A nanobody against a STAS/SEC14 domain-containing protein

We begin with a nanobody of 116 residues, modelled against a largely helical face of its target, a STAS/SEC14 domain-containing protein from Anaerolineae. The structures, and every shift in binding we discuss, come from computation rather than measurement.

Here is the target: MDYQVGISSGCTYEMRDDGIAHFVFLNLKRDAVDVFVDTLKVIVQERVAAQQHSRTLVDASLLTMPTPYAVKRFQELVIDKPDKLRSSVAIITPSKMINTFTRTIFTRMPPDKKSHILLFNTEEEALLWLDARLEEVGP

And here is the starting nanobody: EVQLQASGGGLVQAGGSLRLSCAASRSLSIDDLLGWYRQAPGKQRELVASIFLGTITYYPDSVKGRFAISRDNAENTVYLQMNSLKPEDTAVYYCNTLNEEDDEFWGQGTQVTVSS

Predicted structure:
């Protein structure tokens, strides 16, 4: 299934064979942010309807600084999160600046055992965690 | 659309302090990303402090613990307090803003010179 909403050179999307939605950011311009947010909303709605665990890998390794628009749209995602969503989001960000802003914003949100967002330095660590989340939370 | 005026630079002895100011021509949104950058001769411009949502700050390791960014919303002004200055901090300092529309604005530079 192709869930992608919109097209931007700043954000690519693929659904992996293992069911992980994989996003790669090249920049945080408004159109790149919108591809991510709008596509993920569609995927999340499909996963909730199917009672499935939504697993997402976000590669932010090329990003050096946040943008106000990105923060706004990411906060909207958290606020609009469906009640029944089971979600695991792994974000790859070796940048200290991106890590600092992302961690400060997302880790201030109330804990939700069914939904977790974690930050990693490498893709390998992120994928290991997503595998562990599959065992912990189920498909 | 936003004009930024940086000031407060000058000559200071190593170990001294300076406070830079950046006055904006109109109100800045709390959601804007505000920053101070510096550029020494022959080097690339580098970020030295940023503030977001009025309270979330970032500093690179080279200045962490010595520099502090703040803003005064009533005066539309962004500050950079620089303490324990070193000769390596000698540079032209620039302030900038980035808003939700991806508009980026830069101030004119202000020279900071730290002597031994």
């Amino acid at each position: 299934m192709d869930y992608q909403v919109g097209i931007s050179s700043g954000c690519t999307y693929e659904m992996r064979d293992d069911g992980i939605a994989h996003f790669v950011f090249l920049n945080l311009k408004r159109d790149a942010v919108d591809v991510f947010v709008d596509t993920l909303k569609v995927i999340v709605q499909e996963r909730v309807a199917a009672q499935q665990h939504s697993r997402t890998l976000v590669d932010a390794s090329l990003l050096t600084m946040p943008t106000p628009y990105a923060v706004k749209r990411f906060q909207e995602l958290v606020i609009d999160k469906p009640d029944k969503l089971r979600s695991s989001v792994a974000i790859i960000t070796p940048s200290k600046m991106i890590n600092t802003f992302t961690r400060t914003i997302f880790t201030r949100m109330p804990p939700d055992k069914k939904s977790h967002i974690l930050l990693f330095n490498t893709e390998e660590e992120a994928l290991l965690w997503l595998d562990a989340r599959l065992e912990e939370v189920g498909p | 659309e936003v004009q930024l005026q940086a000031s407060g630079g000058g000559l200071v002895q190593a170990g001294g302090s300076l406070r830079l100011s950046c006055a904006a021509s109109r109100s800045l949104s709390i959601d804007d990303l505000l920053g101070w950058y510096r550029q020494a001769p022959g080097k690339q411009r580098e970020l030295v402090a940023s503030i977001f949502l009025g309270t979330i700050t970032y500093y690179p390791d080279s200045v962490k613990g010595r520099f502090a960014i703040s803003r005064d919303n009533a005066e539309n002004t962004v500050y950079l307090q620089m303490n324990s200055l070193k000769p390596e901090d000698t540079a032209v300092y620039y302030c900038n803003t980035l808003n939700e529309e991806d508009d980026e604005f830069w101030g004119q530079g202000t020279q900071v010179t730290v002597s031994s």

We number each chain sequentially, without an antibody scheme. The nanobody's L33 in CDR1, F52 in CDR2 and L98 in CDR3 gather around target P68. Its I56 and Y58 join F52 against target F101, while framework L47 meets target M97. Around these contacts, binder D61, E100 and E101 form salt bridges with target K96, K72 and R30, respectively. This is our first working design, meaning the best so far and the one on which the next substitution is made.

1. We start with E101L, in CDR3, where the glutamate pairs with target R30. Predicted affinity turns out essentially unchanged. Leucine only grazes R30; meanwhile binder L47 picks up target M65, binder D102 picks up target K29, and binder Y58 loses target F101. The salt bridge may be dispensable, or the new contacts may offset its loss. We keep the glutamate.

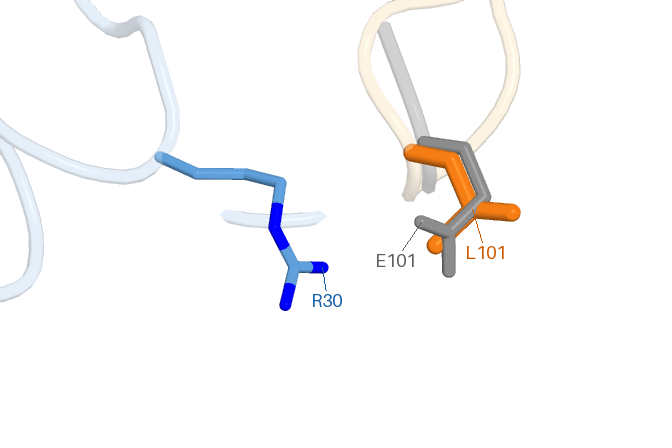
E101L beside target R30, with the old side chain in gray, the new one in orange and target residues in blue. Each close-up shows one of several predicted models, with close polar atoms joined by dashes; the text follows the consensus of the predictions, so the two can differ.

2. Next is F52L, replacing a CDR2 ring that rests against target P68, V71 and F101. Binding is expected to increase relative to the working design, so we carry L52 forward. Of those partners, leucine retains just F101. Lost contacts hardly explain a gain, though a smaller, less rigid hydrophobic side chain may fit this space more comfortably.

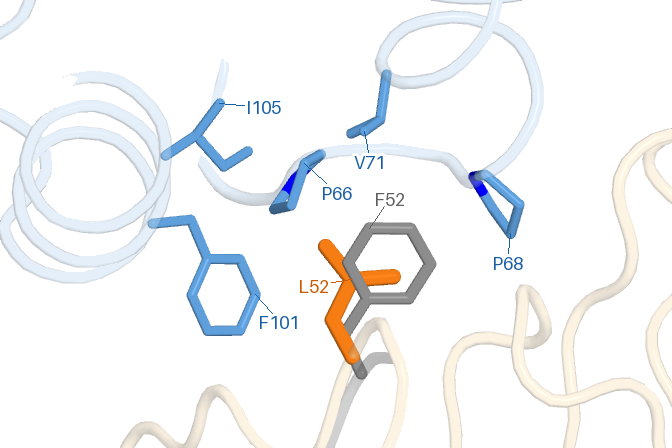
F52L among target P66, P68, V71, F101 and I105.

3. Now take E100A. This CDR3 glutamate touches target P68, pairs with target K72 and hydrogen-bonds through its backbone to target R30. With alanine in place, modelled binding is weaker than for the working design. The backbone bond survives, as does contact with P68 and K72, but the salt bridge goes. The nanobody also shifts, gaining contacts at target P66 and V71 and losing some at M97, F101 and T104. The charge pair probably helps hold it in position, and we keep E100.

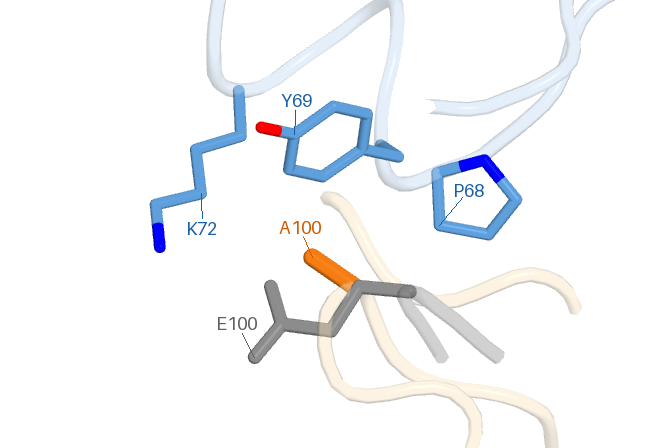
E100A with target P68, Y69 and K72.

4. With L52V we return to CDR2, where leucine lies against target F101. The prediction suggests far poorer binding. The variant cannot be placed reliably on the target, so we have no new contacts to read. Valine is shorter and branches close to the backbone, which may leave it unable to reach the hydrophobic surface. Leucine stays.

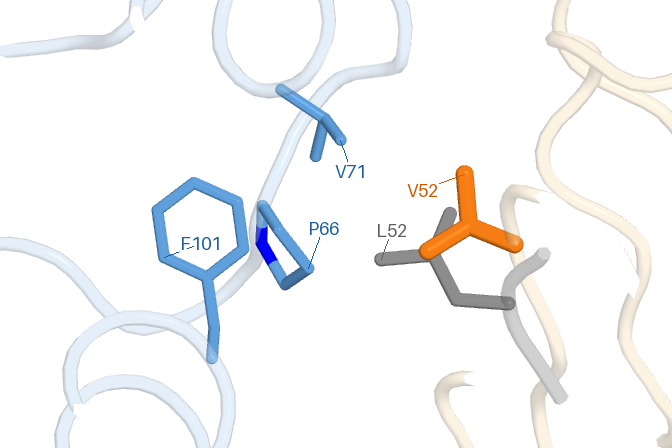
L52V with target P66, V71 and F101.

5. L52M changes that same leucine, the neighbor of target F101. Computed affinity turns out higher, and M52 enters the working design. Methionine keeps F101 and also reaches target P66 and V71. A long, flexible, unbranched chain plausibly follows this surface better than a rigid phenylalanine, a branched leucine or a short valine.

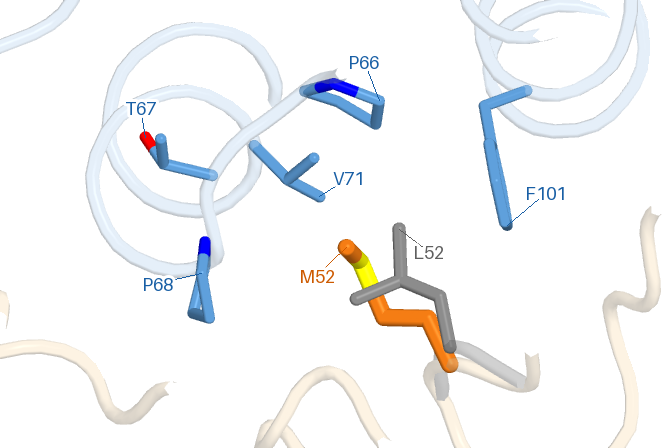
L52M among target P66, T67, P68, V71 and F101.

6. This step applies E100A to the design carrying M52, whose glutamate still engages target R30, P68 and K72. We expect binding to fall sharply relative to the working design. Alanine preserves the backbone bond to R30 and the contact with P68, but loses K72 altogether. Seeing a penalty in both backgrounds strengthens the inference that the negative charge matters here. E100 remains.

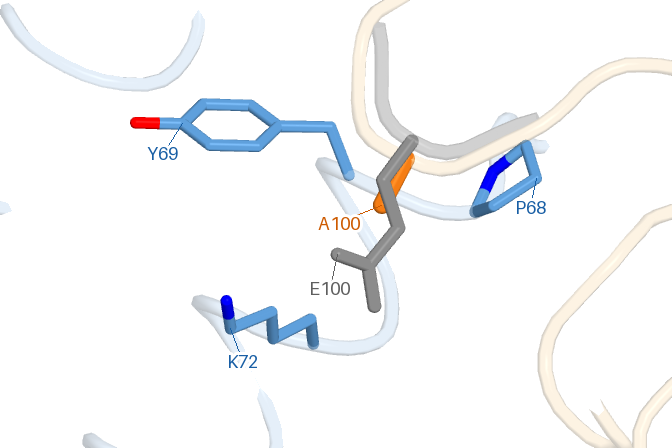
E100A, again shown with target P68, Y69 and K72.

7. Nearby in CDR3 comes L98S, at a leucine that covers target T67 and P68. With serine there, predicted binding is weaker, so we leave it behind. Serine only brushes P68, and binder L33 loses its contact with target M65. A small polar side chain probably leaves too much of this patch uncovered.

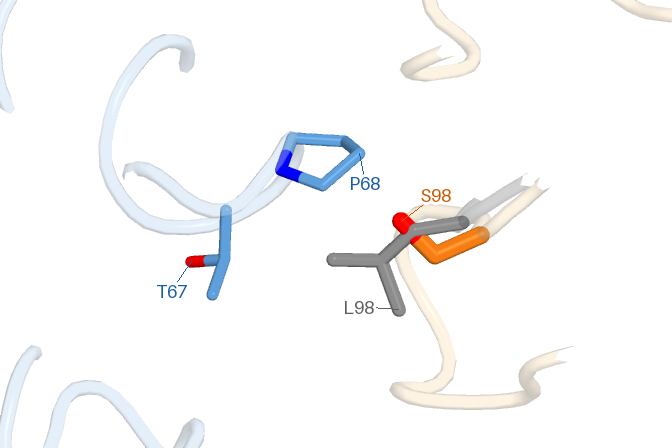
L98S beside target T67 and P68.

8. L98A puts a methyl side chain in place of the same leucine over target T67 and P68. The calculation suggests much poorer binding, and yields no dependable arrangement of the complex. Since alanine is nonpolar, serine's polarity is unlikely to be the whole story; what the two substitutions share is lost bulk. We stay with leucine.

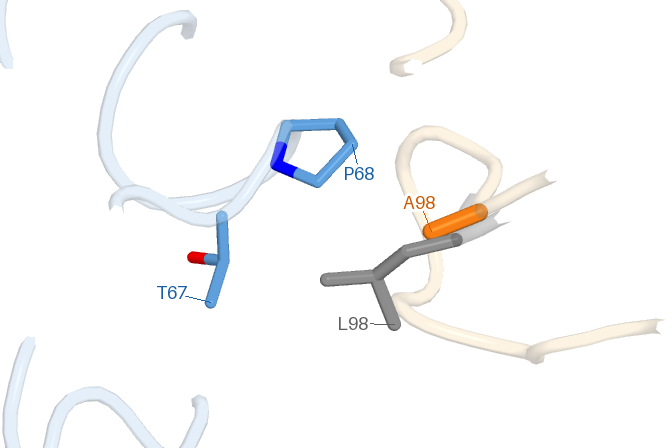
L98A beside target T67 and P68.

9. L98Y exchanges that leucine, still against target T67 and P68, for an aromatic residue. Predicted affinity comes out higher, and we adopt Y98. Tyrosine has the same partners, while binder D102 gains contact with target K29. That extra contact also appears in step 1 without a net benefit, so the likelier explanation is that a broad ring covers the patch more fully.

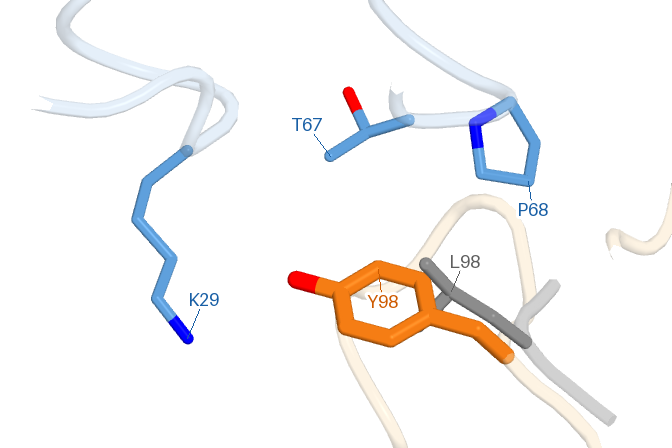
L98Y with target K29, T67 and P68.

10. Back in CDR2, I56W replaces an isoleucine that sits against target F101 and T104. For this variant, binding is expected to decrease relative to the working design. Yet tryptophan keeps both partners and adds target V71 and I105, so the contacts alone do not explain the result. Perhaps the large ring fits only with some strain. We retain I56.

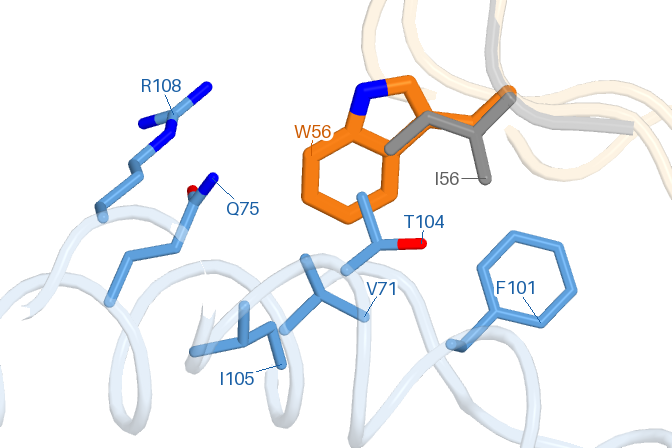
I56W among target V71, Q75, F101, T104, I105 and R108.

11. Further along CDR2 is Y58W. At this point the tyrosine lies across target K96, M97, T100 and F101. With tryptophan in place, computed binding is weaker than for the working design. The new ring holds M97 and T100 but gives up K96 and F101, and binder L33 loses target M97. Tyrosine's shape seems better matched to this stretch of helix, and it stays.

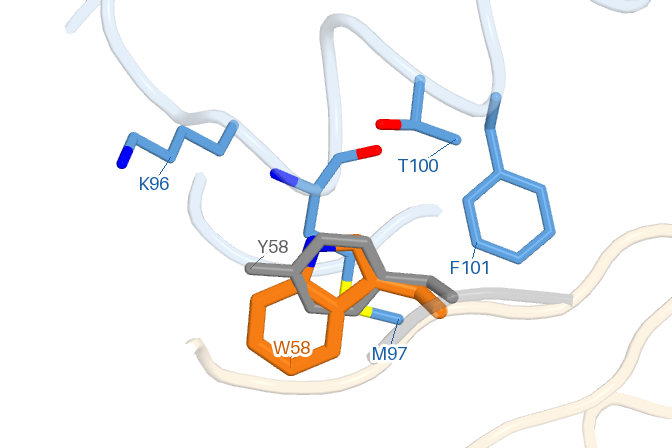
Y58W with target K96, M97, T100 and F101.

12. We move to CDR1 for L33E, where leucine nestles among target M65, P68 and M97. The prediction points to far poorer binding, with no trustworthy placement of the nanobody. Burying a carboxylate among methionines and a proline would strip away its water without offering a countercharge, which is the likely cost. We keep L33.

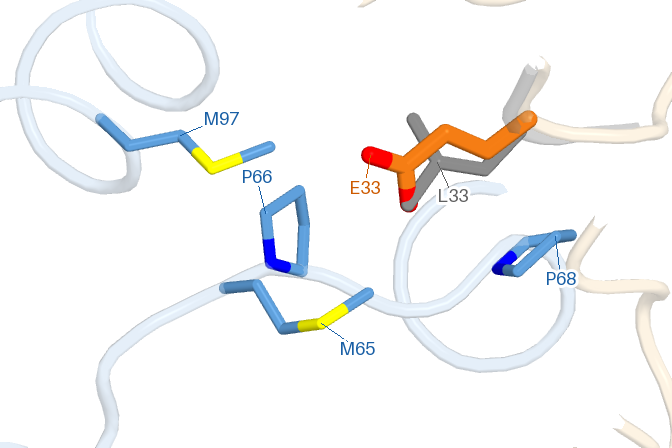
L33E, laid onto the working design's pose, with target M65, P66, P68 and M97.

13. D102F alters a CDR3 aspartate that touches target K29 and hydrogen-bonds to the backbone of target R30. Modelled affinity turns out far lower, and how the variant would sit is left uncertain. A phenylalanine side chain cannot make such a hydrogen bond, and its bulk may also crowd the target's backbone. The aspartate remains.

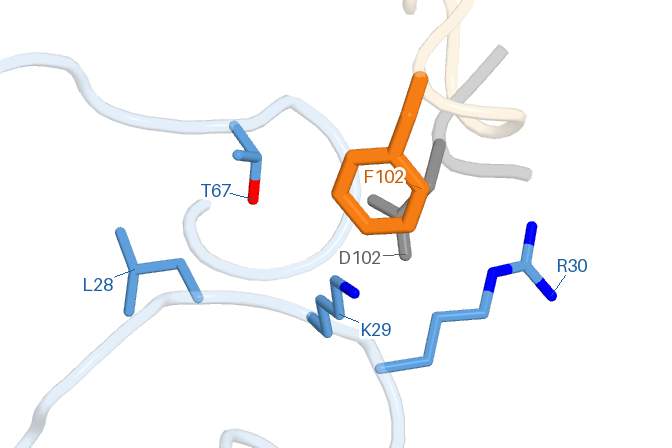
D102F with target L28, K29, R30 and T67.

14. Now consider T55D, at a CDR2 threonine with no consistent partner on the target. Binding is expected to increase over the working design, and we carry D55 forward. The aspartate forms a salt bridge with target R108. The gain probably comes from adding a charge pair at the edge of the interface while leaving the existing contacts intact.

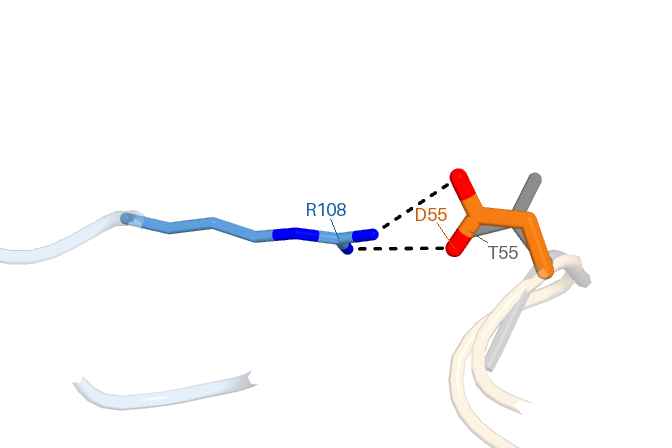
T55D beside target R108.

15. N99S shortens a CDR3 asparagine that only skims target P68. With serine in place, predicted binding is about the same as for the working design, so N99 stays. Serine is just as marginal against P68, and binder E101 loses its salt bridge to target R30. Together with step 1, this suggests that the bridge contributes little.

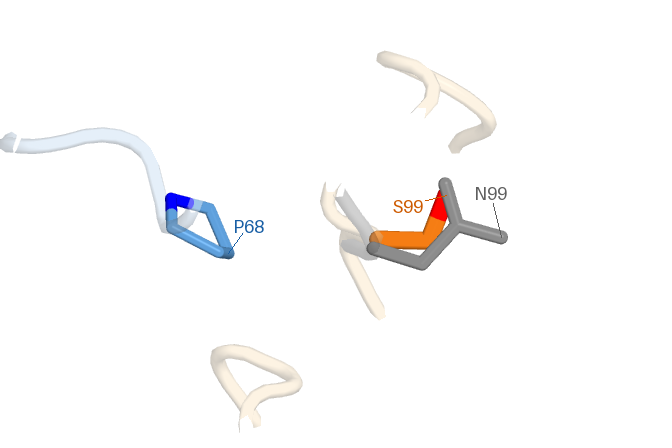
N99S beside target P68.

16. L33V revisits the CDR1 leucine, which by now contacts target M65, P68, M97 and F101. The calculation suggests much poorer binding and offers no reliable bound structure. Valine is hydrophobic too, so avoiding a charge is apparently not enough here; leucine's reach and shape seem to matter as well. We hold on to L33.

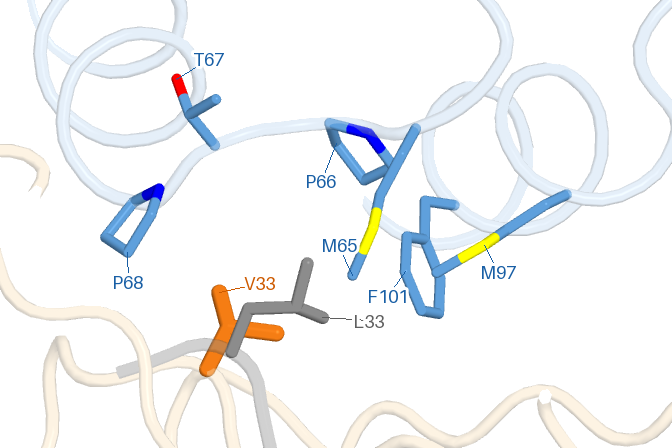
L33V among target M65, P66, T67, P68, M97 and F101.

17. Also in CDR1, D31A removes the charge from an aspartate in glancing contact with target P68. Predicted affinity turns out about level. Alanine likewise scarcely meets P68, while binder D102 gains contact with target R30. This position is probably too peripheral for the substitution to matter, and the working design stands.

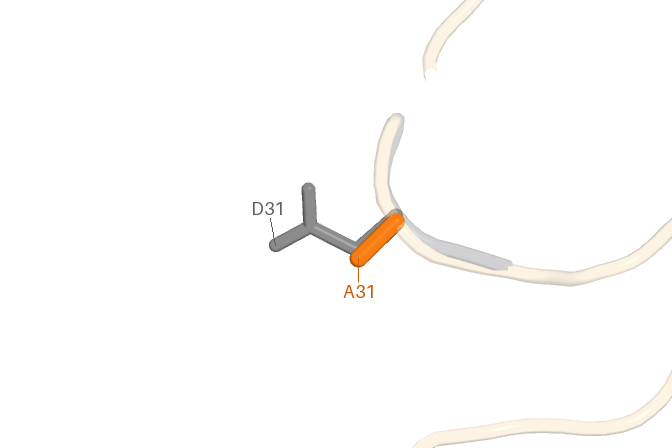
D31A, with no target residue near enough to be drawn.

Our best design, then, carries F52M+T55D+L98Y. It is predicted to bind far better than the starting nanobody, and its interface is modelled with confidence.

Here is its sequence: EVQLQASGGGLVQAGGSLRLSCAASRSLSIDDLLGWYRQAPGKQRELVASIMLGDITYYPDSVKGRFAISRDNAENTVYLQMNSLKPEDTAVYYCNTYNEEDDEFWGQGTQVTVSS

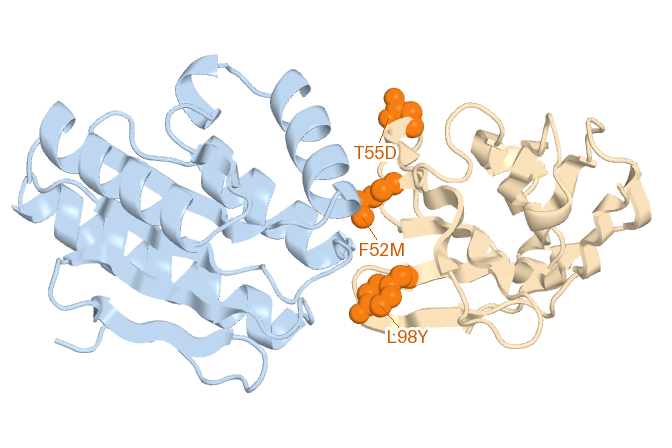
The whole final complex, with the target in pale blue, the binder in pale orange and the side chains of F52M+T55D+L98Y as orange spheres.

So what does this target want from a binder? The predictions favor a closely fitted hydrophobic center over target P68, M97 and F101. On the binder, that means leucine at 33, flexible methionine at 52, isoleucine at 56 and tyrosine at 58. Position 98 calls for a large side chain over target T67 and P68, with tyrosine the best of those tried.

Around that center, the predictions favor acidic residues with definite partners: binder E100 for target K72, binder D55 for target R108, and binder D102 for the backbone of target R30. Binder positions 31, 99 and 101 appear more forgiving, although each sees only one substitution, and the framework contacts from L47 and D61 go untested.

What the predictions tell us to avoid is shortening the binder's central side chains to valine at 33 or 52, or to alanine or serine at 98, burying a charge at 33, and giving up the acids at 100 and 102. They also disfavor tryptophan at 56 and 58, even where it touches more of the target.